Fitting a small helical binder to a PilN domain

A protein surface that mixes oily side chains, charges and exposed backbone poses a chemical problem: a binder must cover it without leaving polar groups stripped of water and short of partners. Here that surface is formed by a helix, strands and loops of a PilN domain-containing protein from the Pseudomonas syringae group. All structures are computed, and every change in binding is a model's prediction for that mutant's interface, not a measurement.

The target: IIQDLQGNRPIIGRVFDQLVRTLPEGVYFTDVKMLDNVIAINGMAESNNRVSDLMRNLEASDWLEGPILNEVKASPAPDQTNAFQLTVRQTQPA

The starting binder, 94 residues long: MDLEDLDPEDFGLSPREFRRLIQLGTLFFLLIESLDEDEIEDLIDALRDRFDRPVLRVFLRIVAYYARVTDDPPRRRLYRRVYDALRRIEAEFR

Modelled complex:
């Protein structure tokens, strides 16, 4: 049982690595803001299914936890892109 | 210049390749001002397996352009370092 001894500071390279590894096809971010261990993300997705894929991938990450989809705004046809806003937290390594 | 304003036909990219360029490129540019030198290595490692060869070649030209035109020495050095690392990855595709 290893306890966290370093506190809840964001590690930006690790955050970037985890965000890249969680991105499904058809999803990209338009804004990323970090405050403490909370990461606020705005992005675009080809469909709500792609946003759901992203949310599942974020939840599966060892370094991120508690993703919350705060907003999804559909674009009119024919573009069919969805703007989304989510938050997720950086975990401590186990 | 926003990456989304690029014309994929000018760079010889398929629609899928262009979306990947946007996906990775926008995340890179959103986070790059926050990275220290150790985090840049983690960023490059995270990108290594994420590019198809045509996408990497276009992204390399974009980074080279920013390395040439940016007037901020820390950002110029950063872009130059990223360029060198991506060139090494490109060489692995031969």
């Amino acid at each position: 049982i290893i306890q966290d001894l370093q506190g809840n500071r964001p590690i930006i390279g690790r955050v970037f690595d985890q965000l890249v590894r969680t991105l499904p096809e058809g999803v990209y971010f338009t804004d990323v803001k970090m405050l403490d261990n909370v990461i606020a993300i705005n992005g675009m997705a080809e469909s709500n299914n792609r946003v759901s894929d992203l949310m599942r991938n974020l939840e599966a990450s060892d370094w991120l936890e508690g993703p919350i989809l705060n907003e999804v705004k559909a674009s009119p046809a024919p573009d069919q892109t969805n703007a989304f806003q989510l938050t997720v937290r950086q975990t401590q390594p186990a | 210049m926003d990456l989304e304003d690029l014309d994929p036909e000018d760079f010889g990219l398929s629609p899928r390749e262009f979306r990947r360029l946007i996906q990775l490129g926008t995340l890179f540019f959103l986070l790059i001002e926050s990275l220290d030198e150790d985090e840049i290595e983690d960023l490059i490692d995270a990108l290594r397996d994420r590019f198809d060869r045509p996408v990497l070649r276009v992204f390399l030209r974009i980074v080279a352009y920013y390395a040439r035109v940016t007037d901020d020495p820390p950002r110029r050095r950063l872009y130059r370092r990223v360029y060198d690392a991506l060139r090494r990855i490109e060489a692995e595709f031969r």

Each mutant is made from and compared with the parent sequence, meaning the best design up to that point.

What happens to binding when the binder carries Q23Y/D42Q? It probably deteriorates. In the binder's first helix, Q23 hydrogen-bonds to the backbone of target P24 and V27 and rests against target L23 and Y28. D42, in the second helix, only grazes target G13. Tyrosine lacks glutamine's amide, a plausible cause, but the mutant cannot be placed reliably and neither mutation is tested alone.

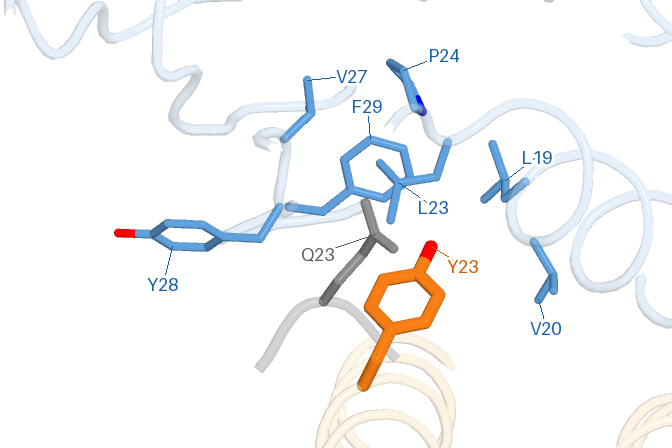
Q23Y near target L23, P24, V27 and Y28, with the old side chain gray, the new one orange and target residues blue. Dashes in these pictures mark polar contacts in a single prediction; the text goes by what most predictions agree on, which may be fewer bonds.

Before E39A goes on an order sheet, does it hurt binding? Yes, predicted binding suffers badly. E39, in the binder's second helix, lies against target I12, and with alanine no dependable arrangement of the complex emerges. Glutamate's carbon stem may cover I12 in a way a methyl group cannot.

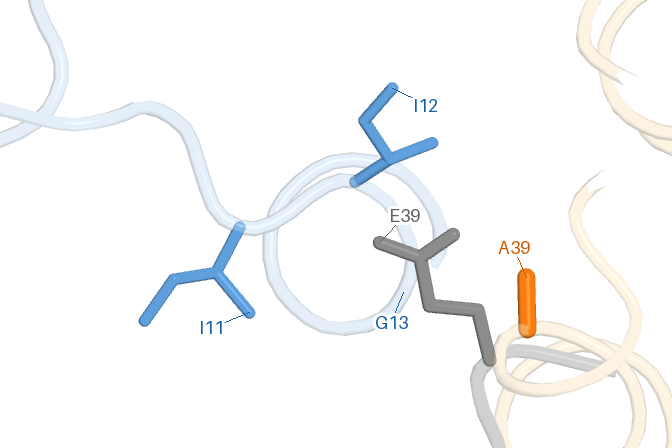
E39A, overlaid on the parent complex, near target I11, I12 and G13.

Does R16T/R50Y improve binding, or is it a liability? Neither; it is predicted to be neutral. Threonine gives up the salt bridge from binder R16 to target E25. Binder R50 lay on target V20 and R21, positive charge beside positive charge, whereas tyrosine covers target F16, D17 and V20 and hydrogen-bonds to D17. Binder Q23 also loses its backbone bonds, so gains and losses may cancel.

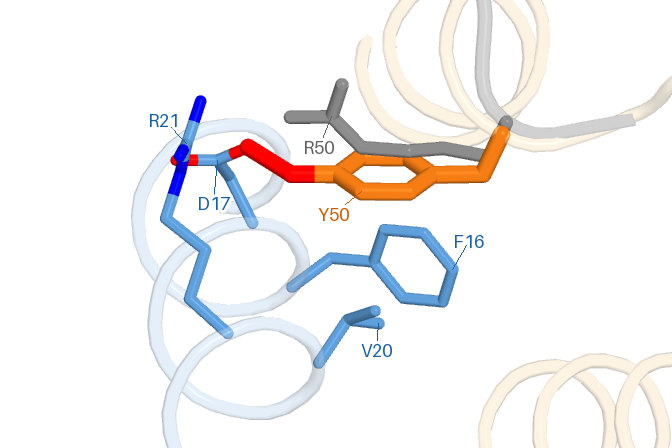
R50Y, with the old binder overlaid on the new complex, near target F16, D17, V20 and R21.

Could R50Y alone boost affinity? No, binding likely stays level. Tyrosine makes the same new contacts, while binder E39 slips off target I12. Removing the like charge is apparently not enough. Since the result is similar with or without R16T, binder R16's salt bridge seems dispensable.

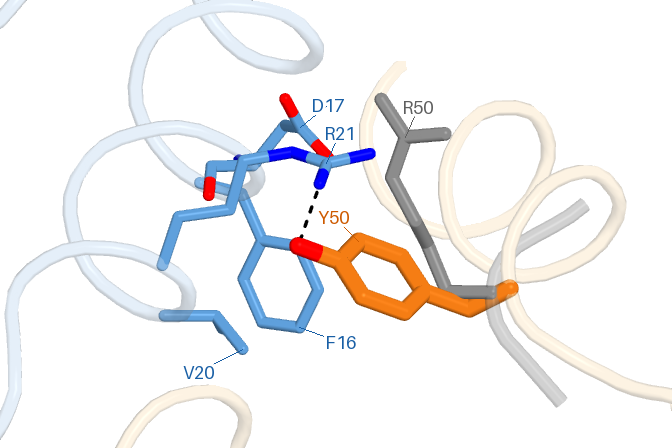
R50Y alone, with the old binder overlaid on the new complex, near target F16, D17, V20 and R21.

How does binding respond to S34D? It probably improves, and this mutant becomes the parent sequence. At the end of the binder's first helix, neither serine nor aspartate holds a lasting contact with the target, and binder L27 loses touch with target F29. The contacts do not explain the gain.

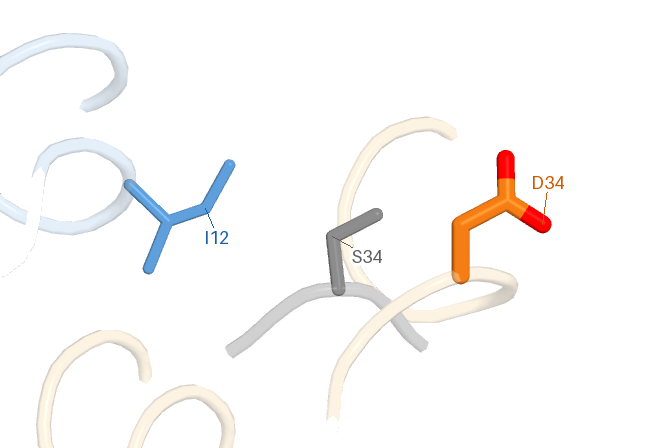
S34D, with target I12 nearby.

Would Q23R/L30A hurt binding? Yes, it is expected to suffer, so the parent stays. Arginine trades binder Q23's bonds to the backbone of target P24 and V27 for one to target L23. Alanine at binder position 30 still lies on target F29, T30 and D31, and the backbone there bonds to that of target V32. Binder D34 also pairs with target K33. These gains may fail to offset the lost glutamine bonds, though the mutations are not separated here.

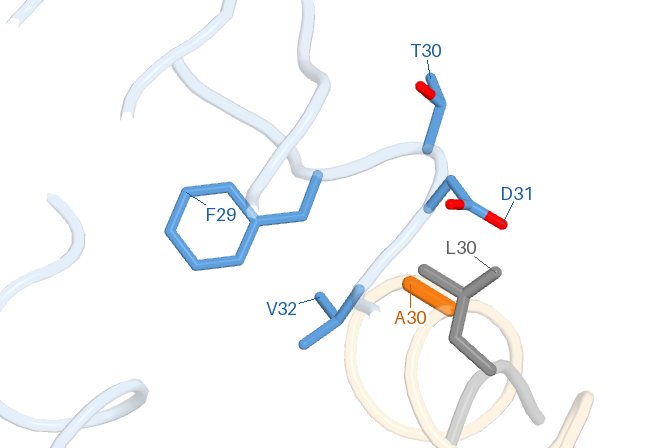
L30A near target F29, T30, D31 and V32.

Is L24I/L30A an asset or a liability? It is a predicted asset, and both mutations are carried forward. In the binder's first helix, residue 24 shifts from target V20 to F16, and A30 keeps target T30 and D31 while leaving F29. Binder L27 regains target F29, T26 settles on target T30, and R50 reaches target F16. A smaller residue 30 may let the helix sit closer to the strand, but the credit belongs to the pair.

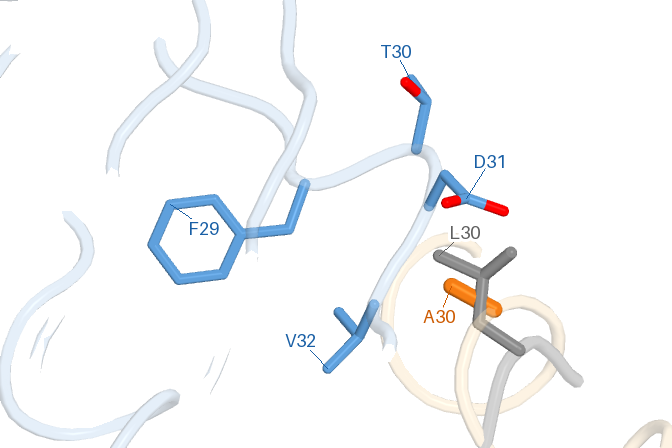
L30A, from the L24I/L30A mutant, near target F29, T30, D31 and V32.

Might T26R raise affinity? No, it likely reduces it. Binder T26 rests on target T30, but the longer arginine lies on target Y28, which binder Q23 no longer touches. Binder R20 gains bonds to the target backbone, while D42 loses its bond to target G13 and R50 leaves target F16. Arginine may be crowding its neighbour at the strand.

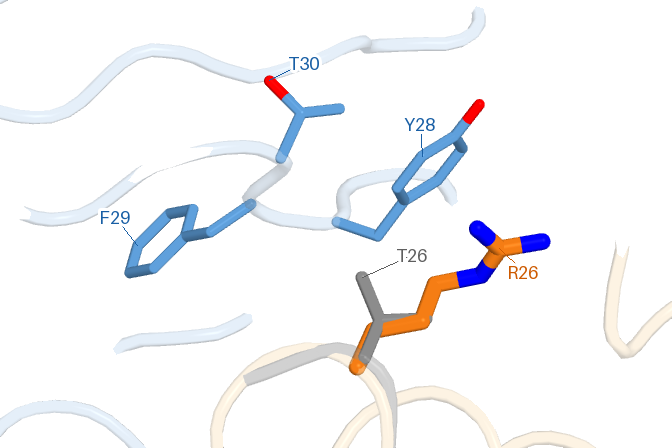
T26R near target Y28, F29 and T30.

What happens with Q23R/T26R together? Binding probably deteriorates. Binder R26 again moves to target Y28. R23 keeps a bond to the backbone of target P24 and forms a salt bridge with target E25, but gives up V27. Across the interface, binder E39 and A46 lose target I12 and F16. The new charge pair does not appear to rescue T26R.

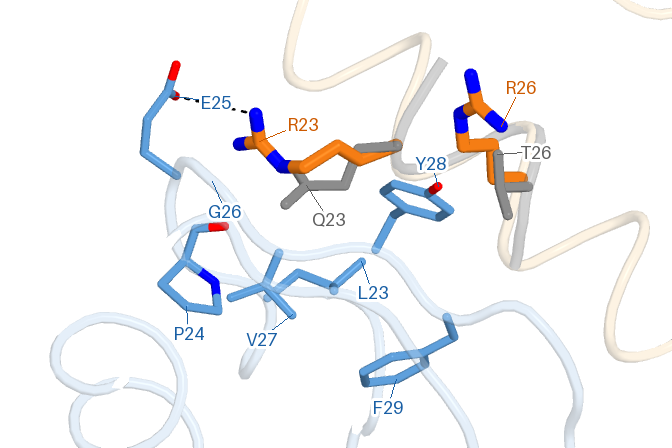
Q23R/T26R near target P24, E25, V27 and Y28.

Before ordering R50L, should we expect it to hurt binding? No, it is predicted to help, and it joins the parent sequence. Binder R50 had a salt bridge to target D17 but sat close to target R21. Leucine drops both interactions and keeps target F16 and V20. Binder F28 gains target F16 and R20 bonds to the target backbone, although E39 loses a salt bridge to target R9. Tyrosine also removed the charge, without benefit in an earlier parent, so leucine's compact, oily shape may matter.

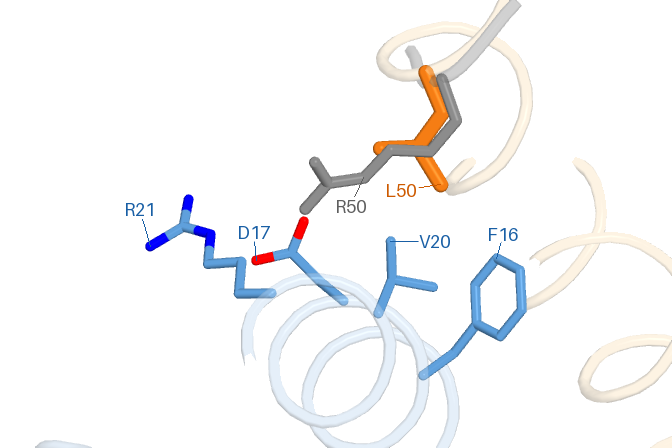
R50L near target F16, D17, V20 and R21.

Does R16A/L43V/A46V improve binding or weaken it? It improves predicted binding, and all three mutations are kept. Binder residue 16 has no stable target contact before or after. In the second helix, V43 adds target I12 to its contact with F16, and V46 adds target R9 and D17 to G13 and F16. Binder I24 leaves target F16, and D42 loses its bond to target G13. The valines may fit the target helix more snugly, though no mutation is isolated.

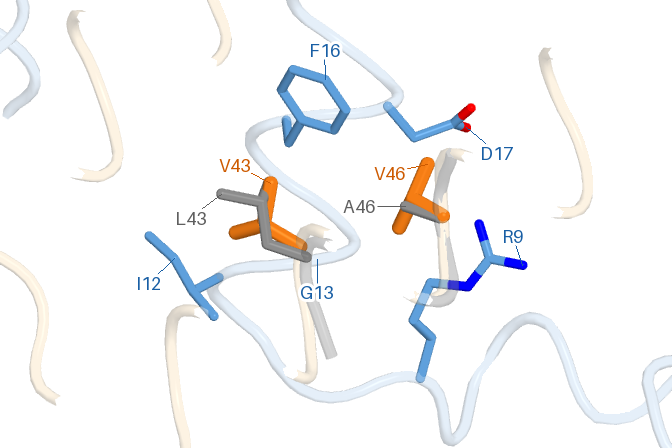
A46V and L43V near target R9, I12, G13, F16 and D17.

Could Q23R by itself boost affinity? No, it likely reduces it sharply. The bonds from binder Q23 to the backbone of target P24 and V27 disappear, as does its contact with Y28, and arginine merely brushes target V20 and L23. Binder R20 and T26 lose their holds too. Glutamine's amide, which both donates and accepts hydrogen bonds, seems suited to this loop in a way that neither arginine nor tyrosine is.

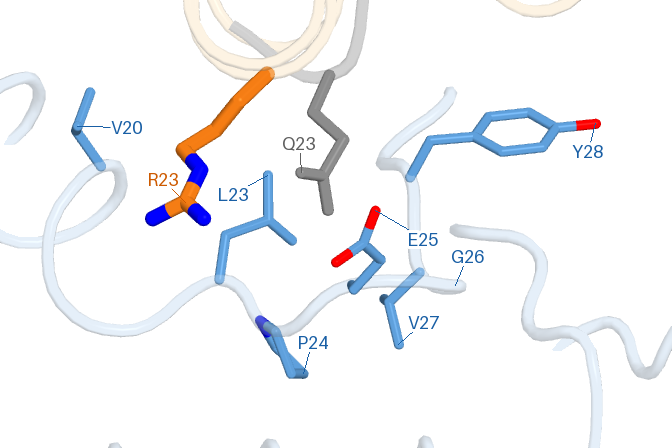
Q23R near target V20, L23, P24, V27 and Y28.

What becomes of binding with L27K? It probably deteriorates severely. Binder L27 nestles among target F16, L19, V20 and F29, and the lysine mutant has no trustworthy modelled position. Burying a charge in that oily hollow is the likely cost.

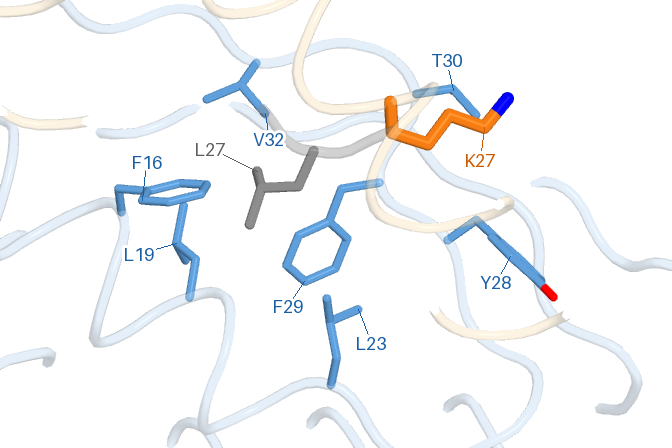
L27K, overlaid on the parent complex, near target F16, L19, F29 and V32.

Is I89L going to hurt binding? No, the prediction is essentially neutral, and the parent is retained. Neither side chain engages the target from the binder's fourth helix, and swapping such similar residues presumably disturbs little.

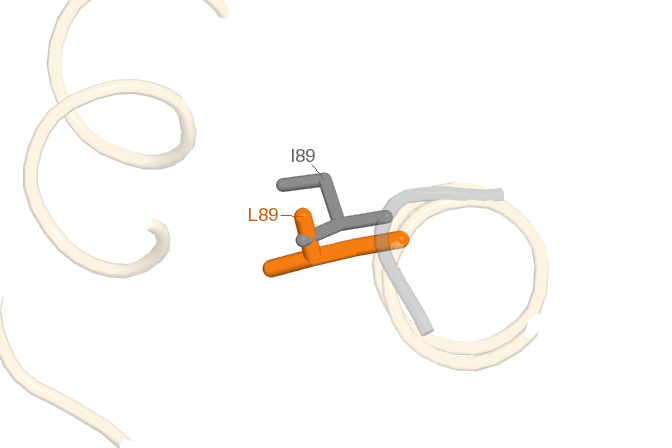
I89L, with no target residue close enough to show.

Is F59H a help or a liability? It is predicted to be a serious liability. This position, in the binder's third helix, has no lasting target contact with either residue, and the only change is that binder Q23 gains target L23. Contacts do not account for the loss; perhaps the more polar histidine unsettles the binder's own core.

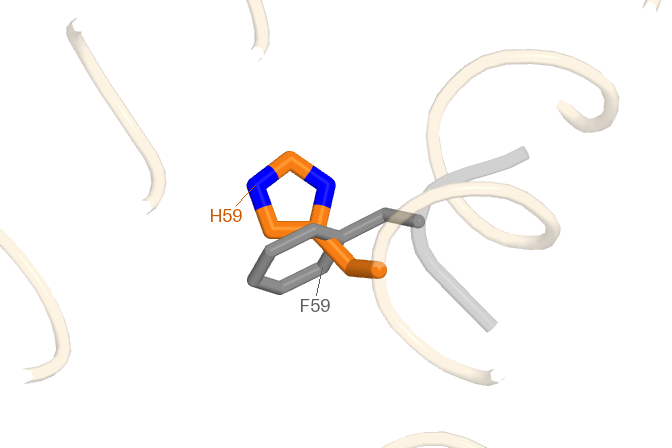
F59H, with no target residue close enough to show.

Could L47T strengthen binding? No, it likely weakens it greatly. Threonine, like leucine, touches target F16 from the binder's second helix, but it is smaller, polar and less favorable in helices. Binder R20 and T26 lose their target contacts, while E4, R19 and Q23 pick up others. Poorer packing around F16 may shift the whole interface.

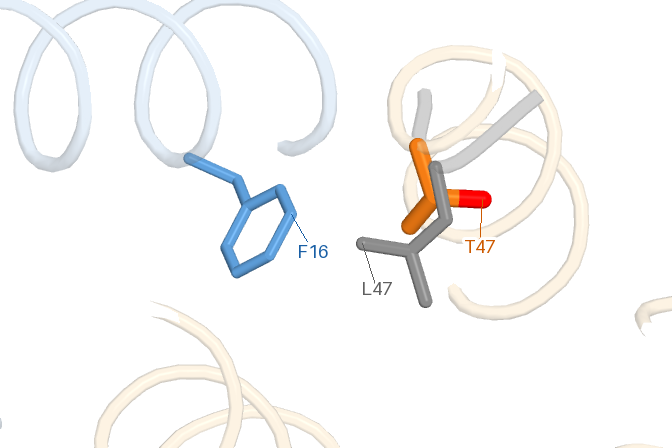
L47T beside target F16.

The best design is therefore the parent sequence carrying R16A/L24I/L30A/S34D/L43V/A46V/R50L, with a confidently modelled interface and far better predicted binding than the start.

Its sequence: MDLEDLDPEDFGLSPAEFRRLIQIGTLFFALIEDLDEDEIEDVIDVLRDLFDRPVLRVFLRIVAYYARVTDDPPRRRLYRRVYDALRRIEAEFR

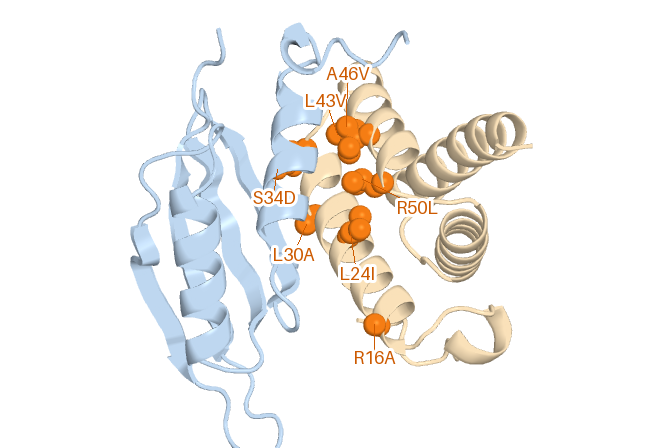
The whole final complex, with the target pale blue, the binder pale orange and side chains that differ from the start as orange spheres.

What does this target want, then? The predictions favor a nonpolar cover over target I12, F16, L19, V20 and F29. Binder L27 and L47 appear central, supported by I24, F28, L31, V43, V46 and L50, with the long stem of E39 over target I12. At the target's loop and strand, they favor glutamine at binder position 23 for backbone hydrogen bonds, and small residues such as T26 and A30. Charges sit around the rim, where binder R19, D34 and D49 pair with target E25, K33 and R9. The predictions argue against arginine at binder positions 23 and 26, charged or polar replacements at 27 and 47, trimming E39, and histidine in place of F59, even though that residue lies outside the interface.